A phenylalanine on a loop of the target, a bacterial acylphosphatase, sits in the middle of this binding site, with arginines and a lysine around it. The binder is a 121-residue nanobody. Every statement about binding here is inferred from computed structures, and neither structures nor outcomes have been measured.

Target sequence: MKGVHLRIGGKVQGVFFRAFTRDLANSLGICGFVQNEPDGSVTVEAEGPAERIQSFIEGLRTGPPRAKVMTFALEEQPEKGYVGFELRR

Starting nanobody: QVQLVESGGGLVQAGGSLRLSCAASGRTDSVIASGWFRQAPGKEREFVAVVEKVGGGTDYAHSVKGRFTISRDNAKNTVYLQMNSLKPEDTAVYYCAVEAEDDDGIGVDYWGQGTQVTVSS

Predicted starting complex, target first:
Amino acid sequence: MKGVHLRIGGKVQGVFFRAFTRDLANSLGICGFVQNEPDGSVTVEAEGPAERIQSFIEGLRTGPPRAKVMTFALEEQPEKGYVGFELRR
Amino acid sequence: QVQLVESGGGLVQAGGSLRLSCAASGRTDSVIASGWFRQAPGKEREFVAVVEKVGGGTDYAHSVKGRFTISRDNAKNTVYLQMNSLKPEDTAVYYCAVEAEDDDGIGVDYWGQGTQVTVSS
């Protein structure tokens, strides 16, 4: 099990990025949350098997069709015990 | 703060056309983008089409490109999906969605209840 914290910048709000992220997480069995930030960026915390987390990260670097991912900050973190994948603010 | 009501679904023969409508009400001035998604029985929900409010940029799932057109009537706060050359594999519940800004400028997603489209061979 691996935990990550992501901060994703660019054209990532107003393009259904959070819906894309939740659908991807559910397809991979990833737990965590996604949240829009006031500065226009998106925060994601995710935990799951290391191989599944890698696939999740690869998908988020692409994003949904209208997204333009310009920055992608990734930090590893301890598991926090998330259940399911939540759309927060 | 935004309510969405879909209409226009129904039964149609393969090769036919339907036009879906999605009427938005509430704080519609806060909408950033509108889109359509669909979910067929036993499948995961999939993206169909999106239109941005500012600039009018559009994009489509590969499976519908050239057959479906999304459009927006800002005066009526209504988004349309014109579906031409329909195929049985287009059978699904179609959901309208918007991303809108809340009072803090943060995007929030709103979804309609869905409308059934059935394409018979």

Numbering runs sequentially along each chain rather than by an antibody scheme. The phenylalanine is the target's Phe16, initially surrounded by the binder's Phe37, Val50 and Ala97. Each round makes one substitution in the parent, the best design so far.

In round 1, E52W yields a binder predicted to grip the target less firmly than the parent. Glu52, in CDR2, forms salt bridges with the target's Lys11 and Arg66. Tryptophan is bulky and uncharged, and the variant cannot be placed reliably, so blaming the lost charge pairing is an inference.

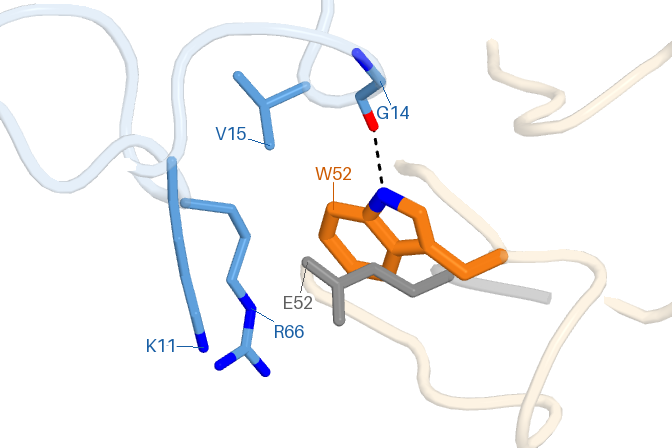
E52W with target Lys11, Gly14, Val15 and Arg66, showing the old side chain in gray, the new in orange and target residues in blue. Each close-up shows one of several predicted models, with close polar atoms joined by dashes; the text follows the consensus of the predictions, so the two can differ.

The predicted effect of D109K in round 2 is a large reduction in binding. Asp109, in CDR3, pairs with the target's Arg18. Lysine would set one positive charge against another, a plausible cause, although no dependable model of the complex emerges.

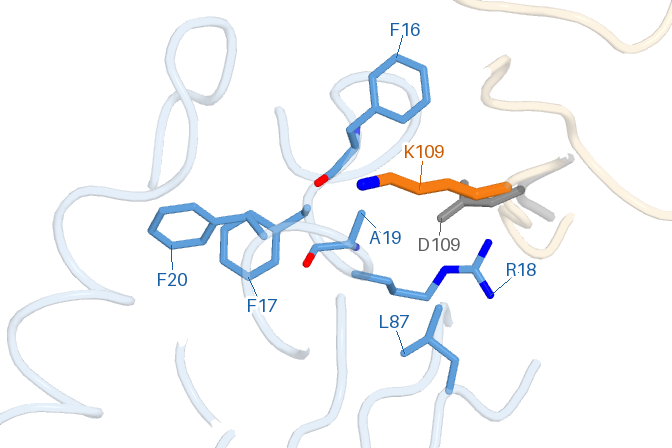
D109K, laid onto the parent's pose, with target Phe16, Arg18, Ala19 and Leu87.

Round 3 introduces S34P, and modelled affinity falls sharply. Ser34, in CDR1, only grazes the target's Phe16, and the variant's position is uncertain. Proline removes a backbone NH and restricts the chain, so the damage may lie in the nanobody's own shape.

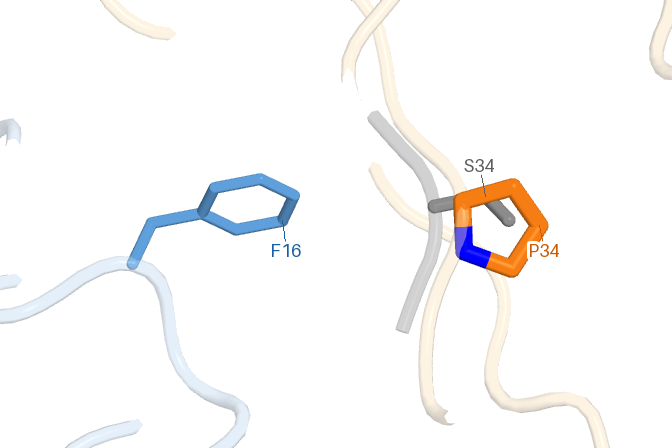
S34P with target Phe16.

For G105V in round 4, the computed change in binding is a decrease. Gly105, in CDR3, lightly brushes the target's Gln13. The valine variant has no trustworthy placement; perhaps this loop needs a backbone conformation that glycine adopts more easily.

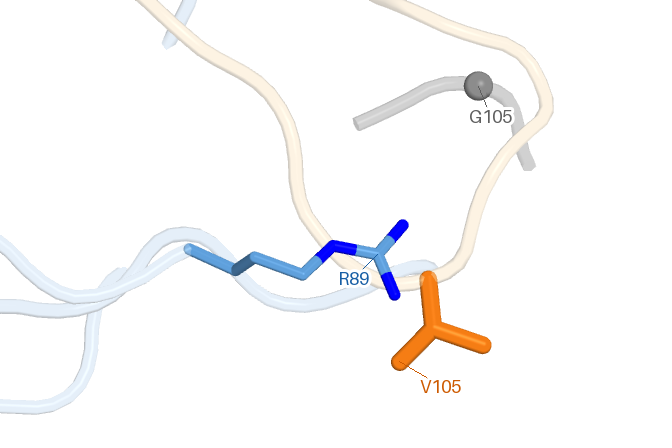
G105V, laid onto the parent's pose, with target Arg89.

In round 5, T58K gives a binder predicted to hold the target more firmly. The backbone hydrogen bond from Thr58, in CDR2, to the target's Arg66 gives way to a glancing contact. Nearby, however, binder Asp59 gains a salt bridge to Arg66 and Glu52 settles against it, while binder Glu99 adds a hydrogen bond to the target's Val15 backbone. Any benefit seems indirect. This variant becomes the parent.

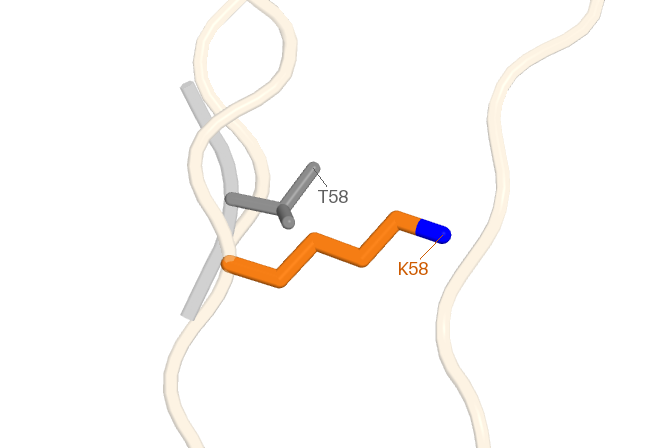
T58K, with no target residue close enough to be drawn.

The effect of D109Y in round 6 is a steep drop in predicted binding. Tyrosine rests against the target's Phe16, Arg18, Ala19 and Leu87 and hydrogen-bonds to the backbone of Arg18 and Ala19. Binder Glu99 takes up pairing with Arg18, while Asp59 loses its bridge to target Arg66. The broader contact apparently cannot replace aspartate's charge.

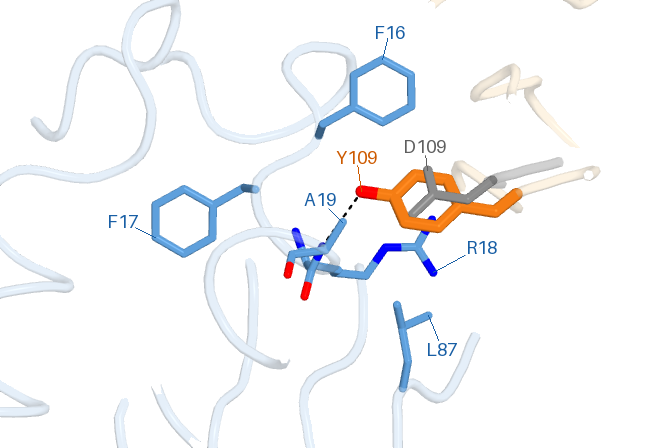
D109Y with target Phe16, Arg18, Ala19 and Leu87.

Round 7 makes K58D, and expected affinity holds about steady. Like lysine, aspartate only skims the target's Arg66. Binder Asp59's bridge and Glu52's packing with that arginine both disappear, so neither those contacts nor a positive charge at 58 readily explains round 5. The parent keeps Lys58.

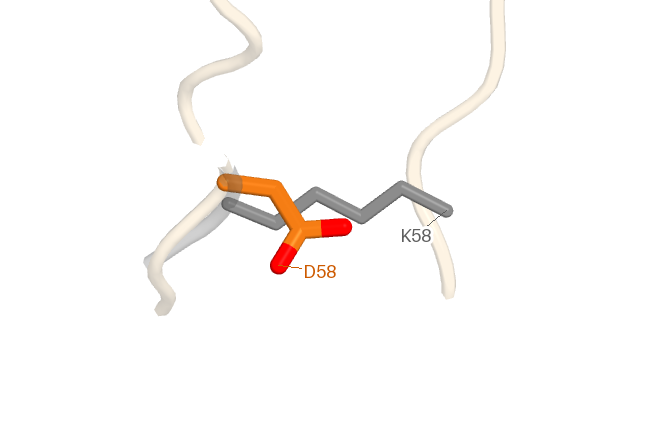
K58D, with no target residue near enough to show.

With G107D in round 8, computed binding decreases. Gly107, in CDR3, hydrogen-bonds through its backbone to the target's Gln13, Arg18 and Asn36. Aspartate keeps the Arg18 and Asn36 bonds, leans on Gln13 instead and bonds to the target's Gly14 backbone. Binder Glu99 gains a bridge to Arg18, and Glu52 loses its packing with target Arg66. Partly burying another carboxylate may cost more than it returns.

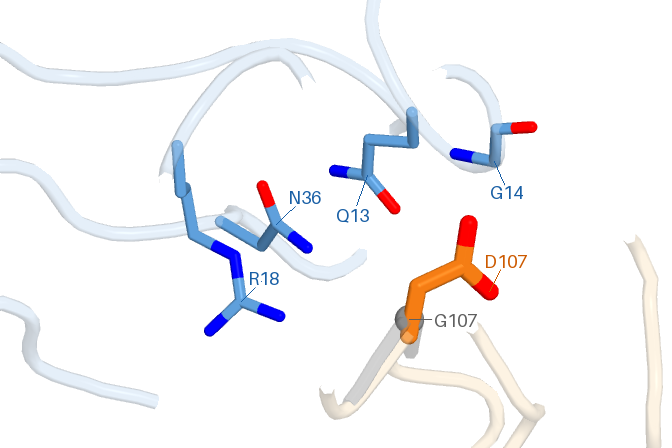
G107D with target Gln13, Gly14, Arg18 and Asn36.

In round 9, I106W produces a binder with a weaker predicted grip. Ile106, in CDR3, lies against the target's Asn36 and Pro38, and tryptophan extends this to Glu37 and Arg89. Although binder Glu99 gains the Arg18 bridge, Gly107 loses its bond to target Gln13 and contacts with target Arg66 thin out. The large ring may push the binder out of register.

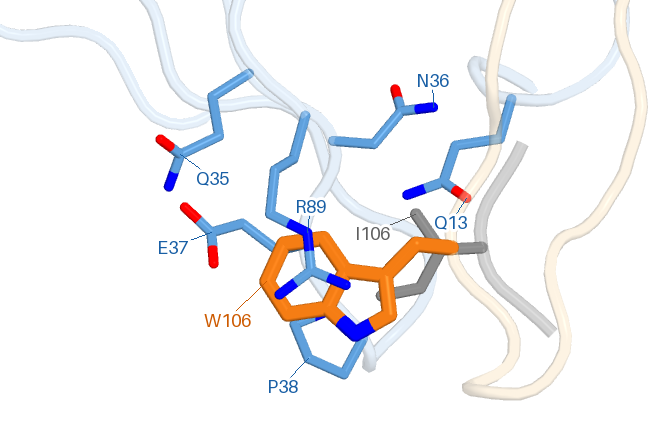
I106W with target Asn36, Glu37, Pro38 and Arg89.

The modelled effect of A97P in round 10 is a reduction in binding. Proline, at the base of CDR3, meets the target's Phe16 as alanine does. Framework packing increases, but binder Glu99 loses its bond to target Val15 and Glu52 its packing with target Arg66, suggesting that proline disturbs how the loops sit.

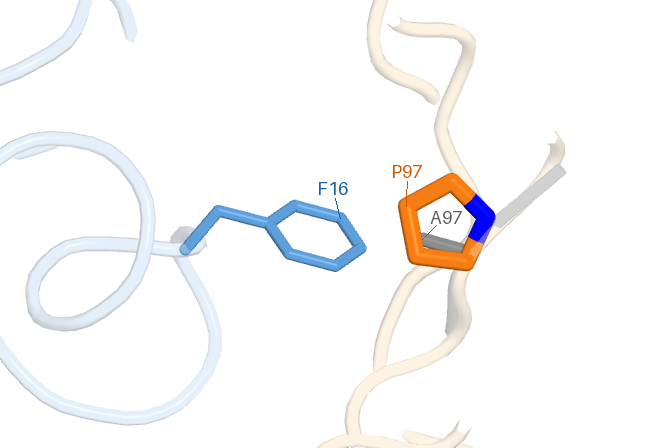
A97P with target Phe16.

Round 11 brings V50F, and predicted affinity falls a long way. Val50, in CDR2, touches the target's Phe16 and Arg66, and phenylalanine also reaches Val15. Binder Asp59's bridge to Arg66, Glu52's packing there and Glu99's bond to Val15 all go. The ring is probably too large for this space.

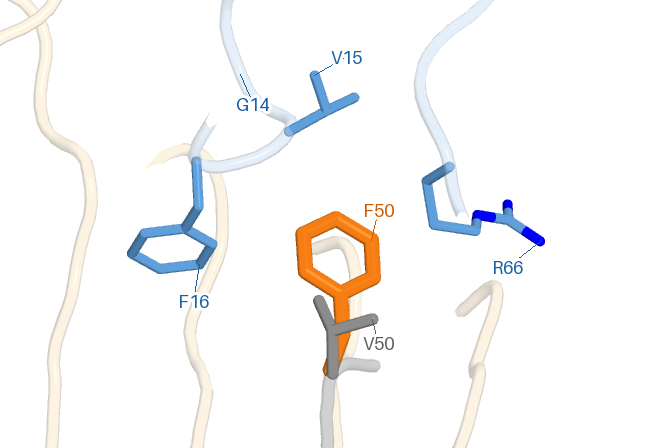
V50F with target Val15, Phe16 and Arg66.

For E99V in round 12, the computed change in binding is a large decrease. Glu99, in CDR3, hydrogen-bonds to the backbone of the target's Gly14, Val15 and Phe16, an arrangement suited to a carboxylate facing backbone NH groups. Valine's side chain cannot make these bonds, which likely explains why the variant finds no convincing position.

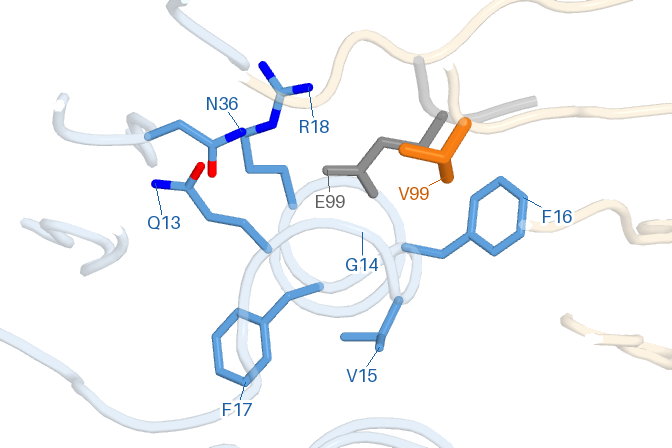
E99V with target Gly14, Val15, Phe16 and Arg18.

In round 13, E52T yields a binder expected to grip far less firmly. Threonine gives up the salt bridges to the target's Lys11 and Arg66, making only faint contact with Gly14 and Arg66. New contact between binder Ala33 and target Phe16 does not compensate. With both large and small neutral replacements losing, the charge appears to matter.

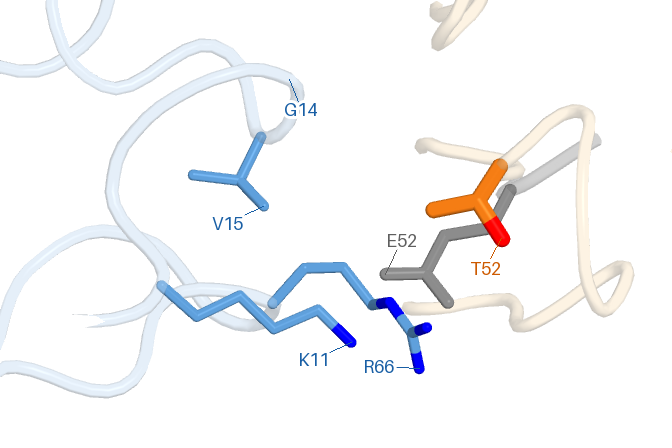
E52T with target Lys11, Gly14, Val15 and Arg66.

The effect of V50A in round 14 is reduced predicted binding. Alanine retains contact with the target's Phe16 but no longer reaches Arg66, and binder Gly107 loses its bond to target Gln13. Taken with V50F, this suggests a space sized for valine.

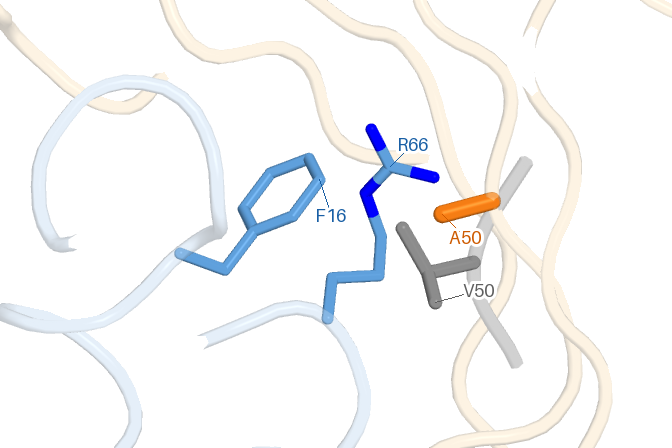
V50A with target Phe16 and Arg66.

Round 15 applies D109Q, and modelled affinity falls. Glutamine sits only loosely by the target's Phe16, Arg18, Ala19 and Leu87. Binder Glu99 picks up Arg18 while losing its bonds to target Gly14 and Val15. Every replacement tried at 109 removes the negative charge, and every one loses.

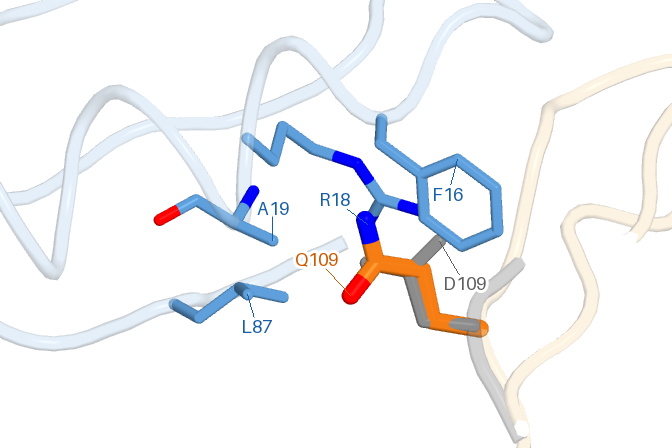
D109Q with target Phe16, Arg18, Ala19 and Leu87.

With I106G in round 16, computed binding decreases greatly. Glycine gives up the target's Asn36 and Pro38 and holds no lasting contact. Binder Val108 and Asp109 move against target Arg89 and Leu87, while contacts with target Gln13 and Arg66 are lost. Isoleucine may brace CDR3 at a size that neither glycine nor tryptophan matches.

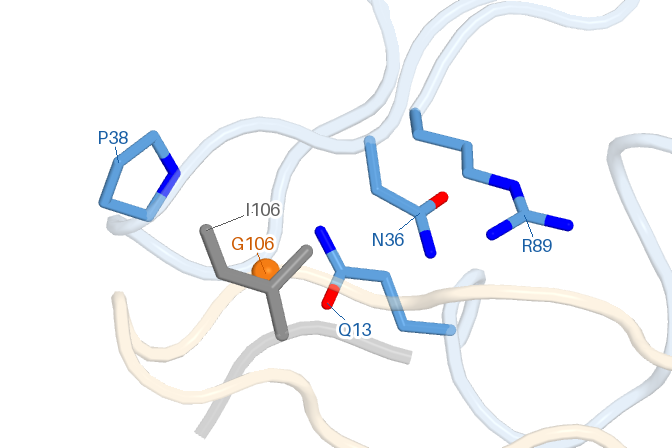
I106G with target Gln13, Asn36, Pro38 and Arg89.

In round 17, G107I gives a binder with a firmer predicted hold. Isoleucine preserves the backbone bonds to the target's Arg18 and Asn36 and trades the Gln13 bond for packing against Gln13 and Gly14. Binder Glu99 bridges to Arg18 and the framework gains contact, though Ile106 leaves target Pro38. Since aspartate in much the same place loses, nonpolar bulk is the likely advantage. This variant becomes the parent.

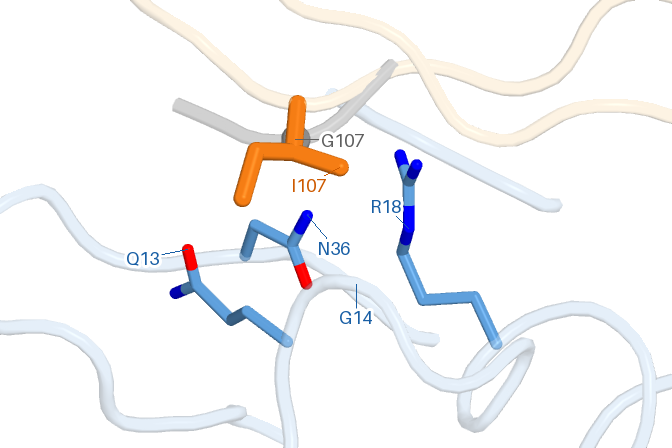
G107I with target Gln13, Gly14, Arg18 and Asn36.

The predicted effect of A33I in round 18 is an improvement in binding. Ala33, in CDR1, scarcely reaches the target's Gly14 and Phe16, whereas isoleucine nestles against Val15, Phe16 and Arg66. It seems to fill spare room without displacing other contacts, and is carried into the parent.

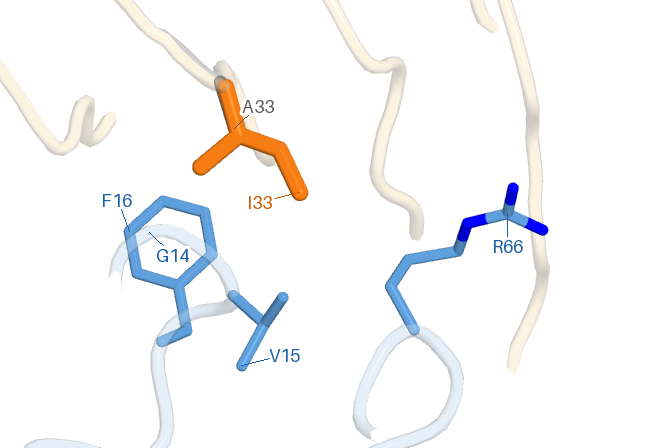
A33I with target Gly14, Val15, Phe16 and Arg66.

Round 19 makes G35A, and expected affinity stays about level. The added methyl in CDR1 turns a marginal contact with the target's Phe16 into a close one, but binder Ile33 loses target Val15 and Arg45 loses its packing with target Asp23. These changes may cancel, and the parent keeps Gly35.

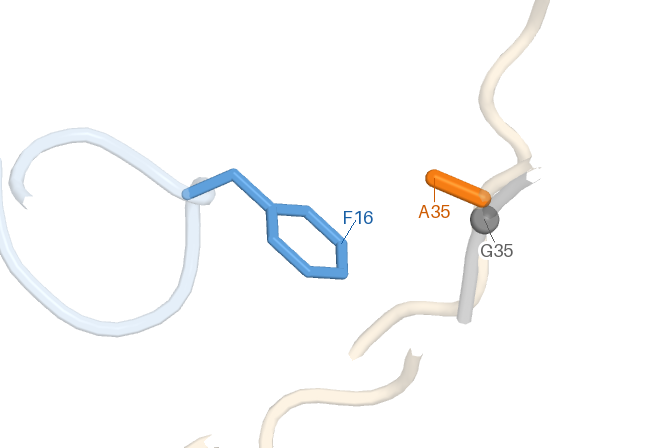
G35A with target Phe16.

The best design carries T58K, G107I and A33I. Its interface is confidently modelled, and it is predicted to bind far better than the starting nanobody.

Final sequence: QVQLVESGGGLVQAGGSLRLSCAASGRTDSVIISGWFRQAPGKEREFVAVVEKVGGGKDYAHSVKGRFTISRDNAKNTVYLQMNSLKPEDTAVYYCAVEAEDDDGIIVDYWGQGTQVTVSS

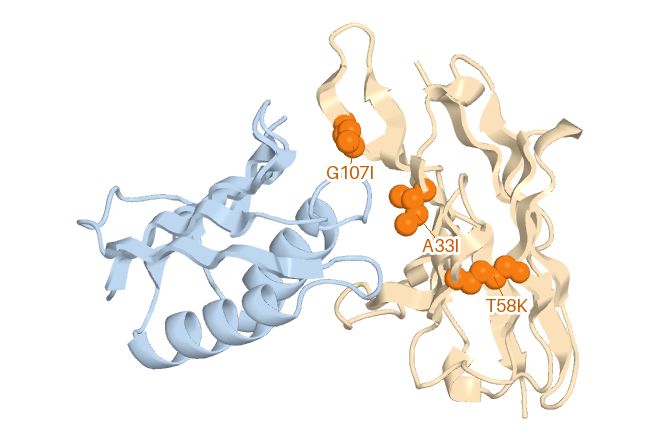
The whole final complex, with the target in pale blue, the binder in pale orange and side chains that differ from the start as orange spheres.

Against this target, the predictions favor a fitted nonpolar pocket around its Phe16, built from binder Ile33, Phe37, Val50 and Ala97, with binder Ile107 covering the target's Gln13 and Gly14. They favor acidic side chains at three binder positions: Glu99 against the target's Gly14 to Phe16 backbone, Glu52 between its Lys11 and Arg66, and Asp109 at its Arg18. Binder Asp59 and Asp102 also pair with target Arg66 and Arg89, but go untested. Position 58 accepts either charge. Isoleucine is preferred among the residues tried at 106, although it is no longer a main contact in the final model.

The predictions disfavor removing the charge at 52, 99 or 109, adding an acid at 107, placing proline at 34 or 97, replacing Gly105 with valine, and making 50 or 106 much larger or smaller. Extra bulk is favored where a small residue leaves room and the surrounding hydrogen bonds and salt bridges largely survive.